Side-chain changes in a nanobody against a Nostoc prepilin-type protein

The target was a prepilin-type N-terminal cleavage/methylation domain-containing protein from Nostoc, possibly just one domain of it. The site consisted mostly of loops, with a few strand residues and a tyrosine on a helix.

Target sequence: MSCKAFQALGTSTASSFNQAQQSYYLNHERFSTSLSELQTNIEPKMGKYNFFVKTINSPKKHEITYFYAVSSLSGLKSYVSAVAVIPDVNSKNNDILTITITCETNSPSQNKPTDPQIKNTDLSCGKEQFEIKH

Starting nanobody: QLQLVESGGGLVQAGGSLRLSCTASGRSKVMGWFRQGPGKEREFVANIMVTFGNTYYADSVKGRFTISRDNAKNTLYLQMNSLKSEDTAVYYCAAQGRYFGLDPDTVDSWGKGTRVTVSS

Predicted structure:
Amino acid sequence: MSCKAFQALGTSTASSFNQAQQSYYLNHERFSTSLSELQTNIEPKMGKYNFFVKTINSPKKHEITYFYAVSSLSGLKSYVSAVAVIPDVNSKNNDILTITITCETNSPSQNKPTDPQIKNTDLSCGKEQFEIKH
Amino acid sequence: QLQLVESGGGLVQAGGSLRLSCTASGRSKVMGWFRQGPGKEREFVANIMVTFGNTYYADSVKGRFTISRDNAKNTLYLQMNSLKSEDTAVYYCAAQGRYFGLDPDTVDSWGKGTRVTVSS
């Protein structure tokens, strides 16, 4: 299997995680803290990646959840995504939206990527990463 | 349920100002003020999204009232300026553990209220 094929698993699982967390939030008004709770087909280790979740549901901070696809091979790039809650600026009824970002490391890496940053209503990738747009 | 304790109500002349406070025992997603005038139904005054700081006001109080919050003290404020006789009411602090609307049916916790009387 080629590097592109292995990396496609990293990006597709990040997309699936983001969508699952968006749906989860709509139903529970919190993000899930675990892969198993999301009822996805994402195992903690699949292909050439180790997958991790970190979730912040504290009312004192922005509600945000992170997903990491960390390469187990020296030649593969790694991924981090986030799903965050923002206010719906077009609503006068205390509505919210969820937004997502998926980031790829510029170079192959076996280290956990730096977290995406949230400022106001925008997410941005961390150092030495770029955003994957679909 | 959160414990909500209002203070700051009283008698004030028309054109005057008052500041209401509401101390909460914990945090919520939306907090706000309702009021009930003599012979009237309880009506929305203002609310604030706790984490984000976004505020919304009833048309009758826009430009005169300001809702704010001290996050460290878990205290909600209502600054009422240019008071009118029609502002006479019992003012209730309200808190809700979810987004999407704030009305009497979605409020999780109410204060006991503080009376505001505006004399002409």

Residues are numbered sequentially along each chain, not by an antibody scheme. On the target, Y25, E29 and the P59–E63 loop formed a largely polar patch, the strand residues V85, I86, P87 and I96 offered a hydrophobic surface, and the S91–D95 loop presented backbone and amide groups for hydrogen bonding. All structures and binding effects here, however believable, were computed rather than measured.

1. The first mutant carried F100G. The binder's F100 lay against target D95 and I96, and its backbone hydrogen-bonded to that of N94. The change was predicted to boost binding, and this mutant became the current lead. Glycine kept the main-chain pairing and added a further backbone hydrogen bond to N94. Elsewhere, binder Y99 gained a hydrogen bond to target E63, while binder K29 lost its bond to Y25 and R98 its salt bridge with E29. Removing the ring may have let the binder's loop settle better against N94.

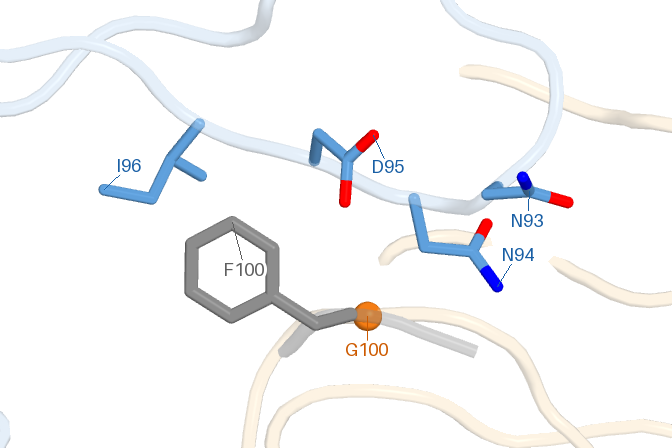
F100G beside target N93, N94, D95 and I96, with the old side chain in gray, the new one in orange and target residues in blue. Dashes in these pictures mark polar contacts in a single prediction; some don't hold up in repeat predictions, and the text doesn't count them.

2. F52I put a branched aliphatic side chain in place of a ring that rested on target V85, I86 and P87. The mutant came out far behind in the prediction. It could not be placed reliably on the target, so there were no new contacts to read. Isoleucine presumably lacked the reach and flat face needed to cover this strand.

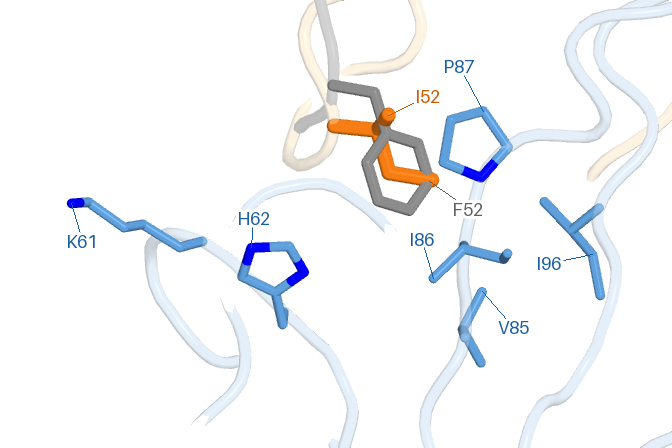
F52I with target K61, H62, V85, I86, P87 and I96.

3. G100L restored a side chain where glycine held target N94 through its backbone. Predicted binding was essentially unchanged, and glycine stayed. Leucine retained a backbone hydrogen bond to N94, though not the pairing between main chains. The position evidently had room for some bulk, so size alone did not explain the earlier gain over phenylalanine.

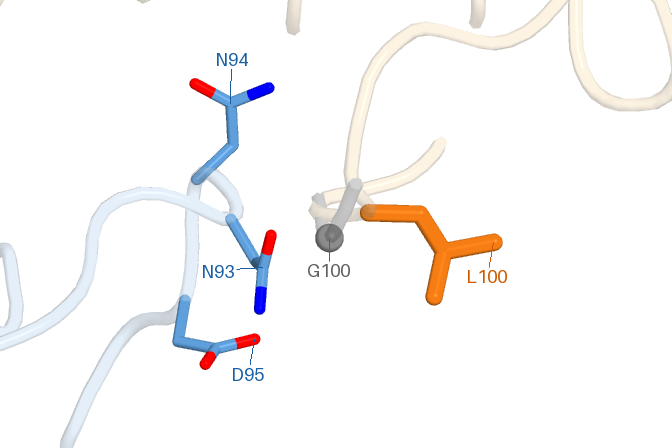
G100L next to target N93, N94 and D95.

4. R98N removed the charge from a binder residue that only grazed target E29 in the current lead. This mutant came out level in the prediction and was not kept. Asparagine lay against E29, and a close approach between like charges, binder K62 and target K92, disappeared. The arginine's charge seemed to have contributed little.

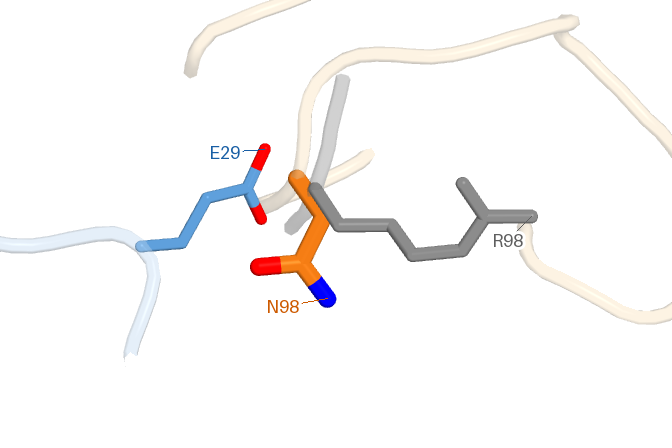
R98N and target E29.

5. K29N shortened a binder lysine that hydrogen-bonded to the backbone of target E29. The change was expected to reduce affinity, so lysine remained. Asparagine merely brushed target P59 and E63, and binder Y99 lost its bond to E63, although binder K62 again moved clear of target K92. A short, neutral amide was probably a poor substitute for a long, positive side chain in this acidic patch.

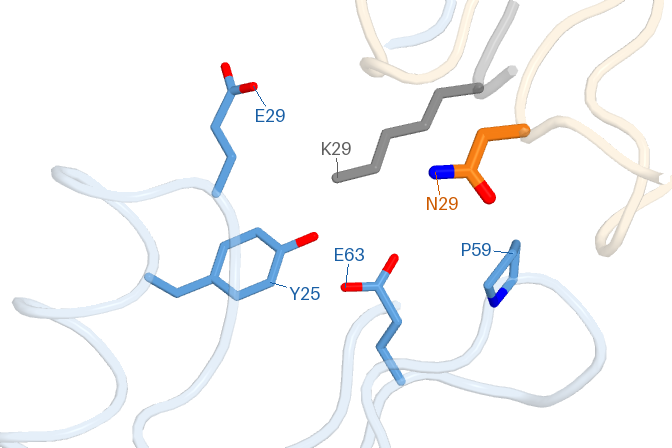
K29N among target Y25, E29, P59 and E63.

6. N54L exchanged an amide lying against target P87 for a hydrocarbon of similar size. The mutant came out ahead in the prediction and became the current lead, now carrying F100G and N54L. Leucine touched the same proline and found no new partner. The likely gain was a better chemical match, since leucine can cover a nonpolar ring without the cost of stripping water from an amide.

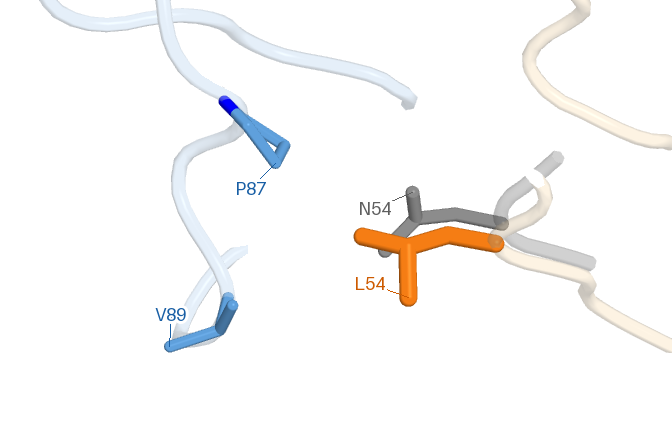
N54L near target P87 and V89.

7. M49L altered a binder methionine that contacted both P87 and N94 of the target. This was predicted to diminish binding, and methionine was retained. Leucine still met N94 but no longer reached P87. The longer, unbranched methionine was probably better able to span the gap between strand and loop.

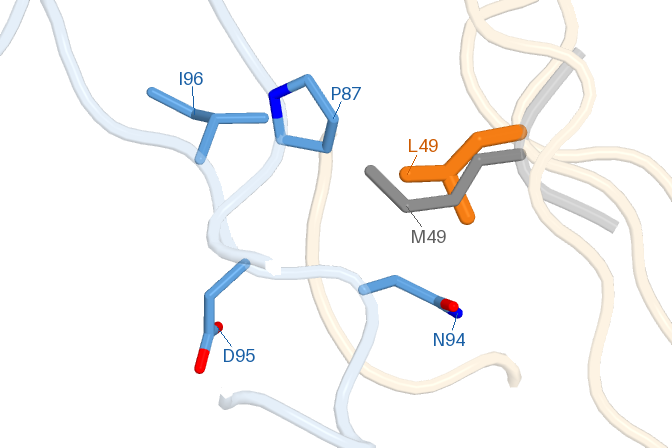
M49L with target P87, N94, D95 and I96.

8. In N47L, leucine replaced a binder asparagine that hydrogen-bonded to target N94. Affinity was expected to fall sharply, and the current lead stood. No dependable model of the complex emerged. A leucine side chain cannot hydrogen-bond, so it may have left a polar group on N94 unsatisfied. The same swap had suited position 54, where the partner was a nonpolar ring.

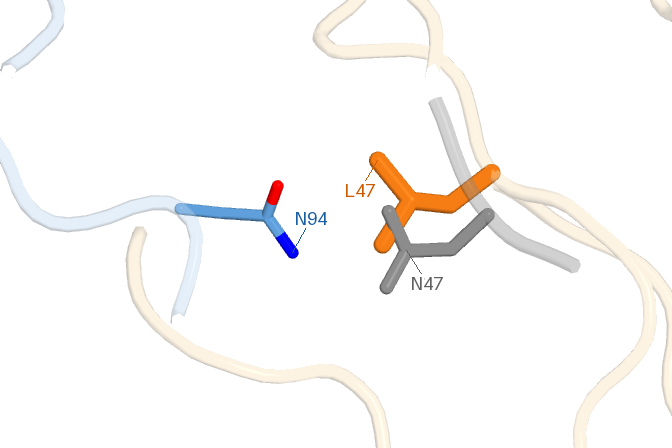
N47L and target N94.

9. V30L enlarged a binder valine that sat against target N94. The prediction showed no real difference, and valine stayed. Leucine also rested on N94, while binder G100 lost a backbone hydrogen bond to that residue. The extra bulk appeared to be tolerated without offering any net benefit.

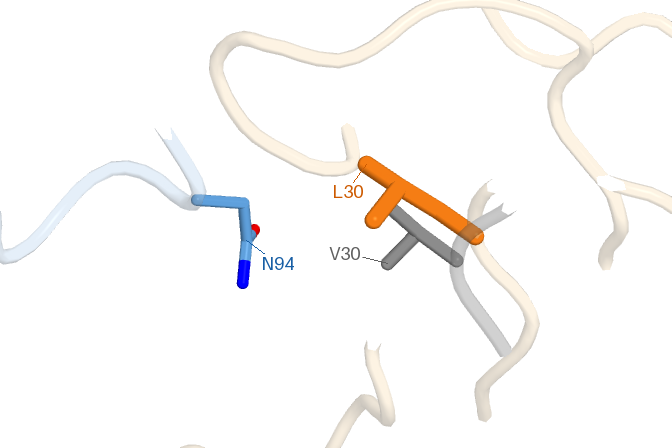
V30L beside target N94.

10. N47Q kept the amide of the binder residue that hydrogen-bonded to target N94 but moved it out by one methylene. The mutant fell far behind in the prediction and was dropped. Its position on the target was too uncertain to interpret. Taken with N47L, this suggested that position 47 needed both a polar group and the particular length of asparagine.

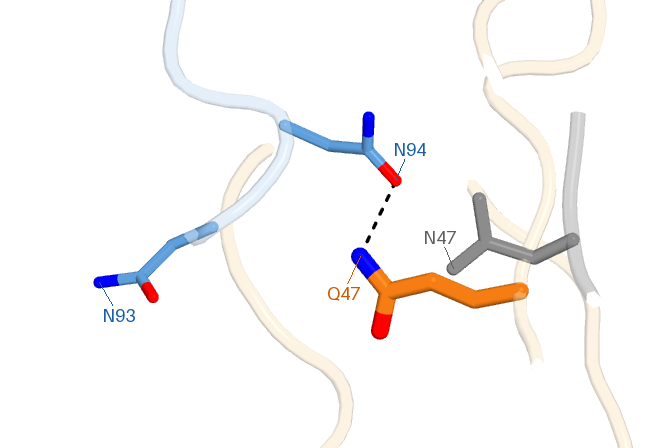
N47Q with target N93 and N94.

11. F52I was tried again, now with L54 nearby and the binder's ring touching target H62 as well as V85, I86 and P87. It was predicted to diminish binding greatly, and phenylalanine remained. Once more there was no trustworthy bound arrangement. The added hydrophobicity at position 54 apparently could not make up for the missing ring.

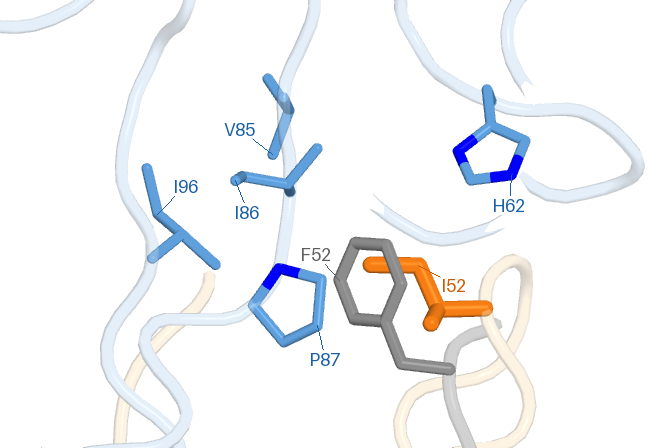
F52I against target H62, V85, I86, P87 and I96.

12. R98N was also repeated, this time in a current lead whose arginine formed a salt bridge with target E29. Expected affinity hardly moved, so arginine was kept. Asparagine again lay against E29, with no charge pairing. Salt bridges exposed to water often yield little net energy, which may have been the case here.

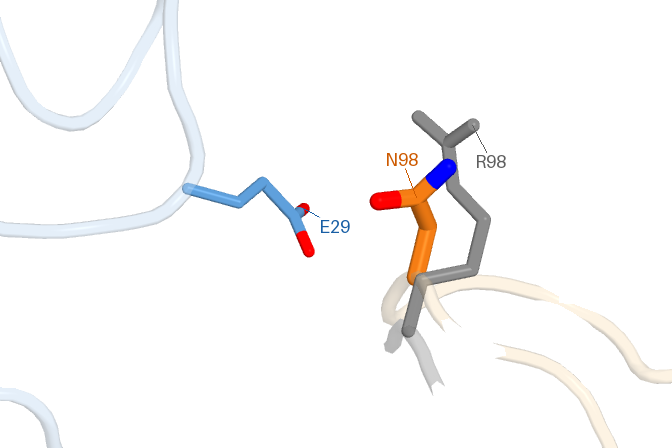
R98N alongside target E29.

13. K29R changed the charged group of a binder lysine that, in the current lead, formed a salt bridge with target E63. The change was expected to enhance affinity, and it joined F100G and N54L in the current lead. Arginine kept the salt bridge and added hydrogen bonds to target Y25 and the backbone of E29. Lysine had made all these contacts in the starting design, but the broad guanidinium group could probably hold them together more readily.

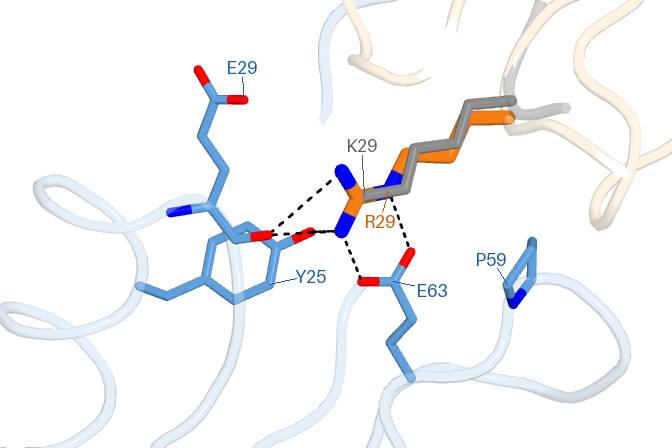
K29R among target Y25, E29, P59 and E63.

14. R29S put a small hydroxyl side chain where arginine engaged target Y25, E63 and the E29 backbone. In the prediction this mutant came out far behind, and arginine stayed. Serine made no lasting contact with the target. As with asparagine, the likely cause was the loss of reach and positive charge, though these mutants did not separate the two.

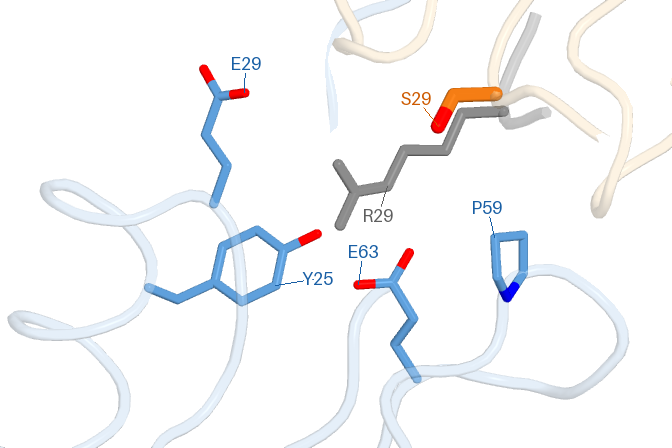
R29S with target Y25, E29, P59 and E63.

15. G100N added an amide side chain where the binder's glycine hydrogen-bonded through its backbone to target N94. It was predicted to diminish binding and was not carried forward. Asparagine kept the main-chain pairing with N94 and gained a hydrogen bond to target N93, but lost the other backbone bond to N94. Glycine and leucine both made that bond, whereas phenylalanine and asparagine did not, so it may have been what distinguished them.

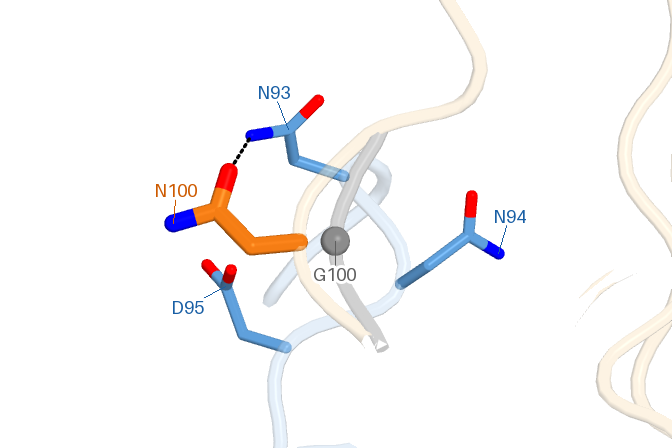
G100N next to target N93, N94 and D95.

The best design overall was mutant 13, which combined K29R, N54L and F100G. It came out far ahead of the starting nanobody in the prediction, and its interface was modelled with confidence.

Final sequence: QLQLVESGGGLVQAGGSLRLSCTASGRSRVMGWFRQGPGKEREFVANIMVTFGLTYYADSVKGRFTISRDNAKNTLYLQMNSLKSEDTAVYYCAAQGRYGGLDPDTVDSWGKGTRVTVSS

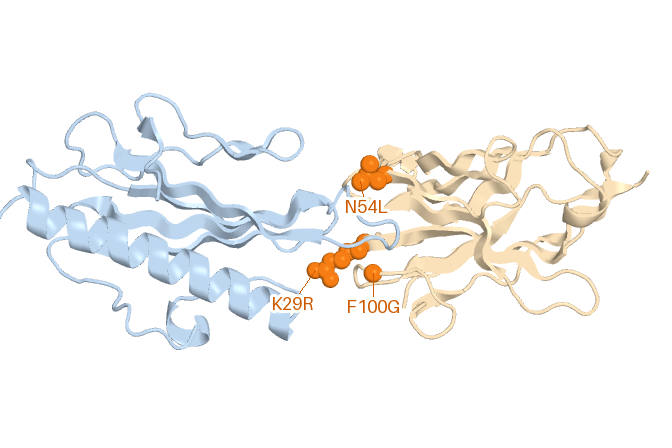
The whole final complex, with the target in pale blue, the binder in pale orange and the side chains that differ from the start as orange spheres.

Taken together, the predictions favored a binder that matched each part of the site with its own chemistry. At the polar patch, they favored a long, positive side chain at binder position 29, best of all arginine, reaching target Y25, E63 and the E29 backbone. The charge at binder position 98 appeared dispensable. Over the target's V85–P87 strand, they favored the aromatic F52, the nonpolar L54 and the flexible M49, which also reached target N94.

Along the target's S91–D95 loop, the preference was for well-placed hydrogen bonds to N94, from asparagine at binder position 47 and from the backbone at 100, where glycine served and leucine did about as well. Valine and leucine were equally acceptable at 30. Binder R27, T51, Y56, Y99 and G101 also contacted the target but were never varied, so their importance remained untested. The changes to avoid, by these predictions, were short neutral residues at 29, isoleucine at 52, leucine or glutamine at 47, leucine at 49, and phenylalanine or asparagine at 100.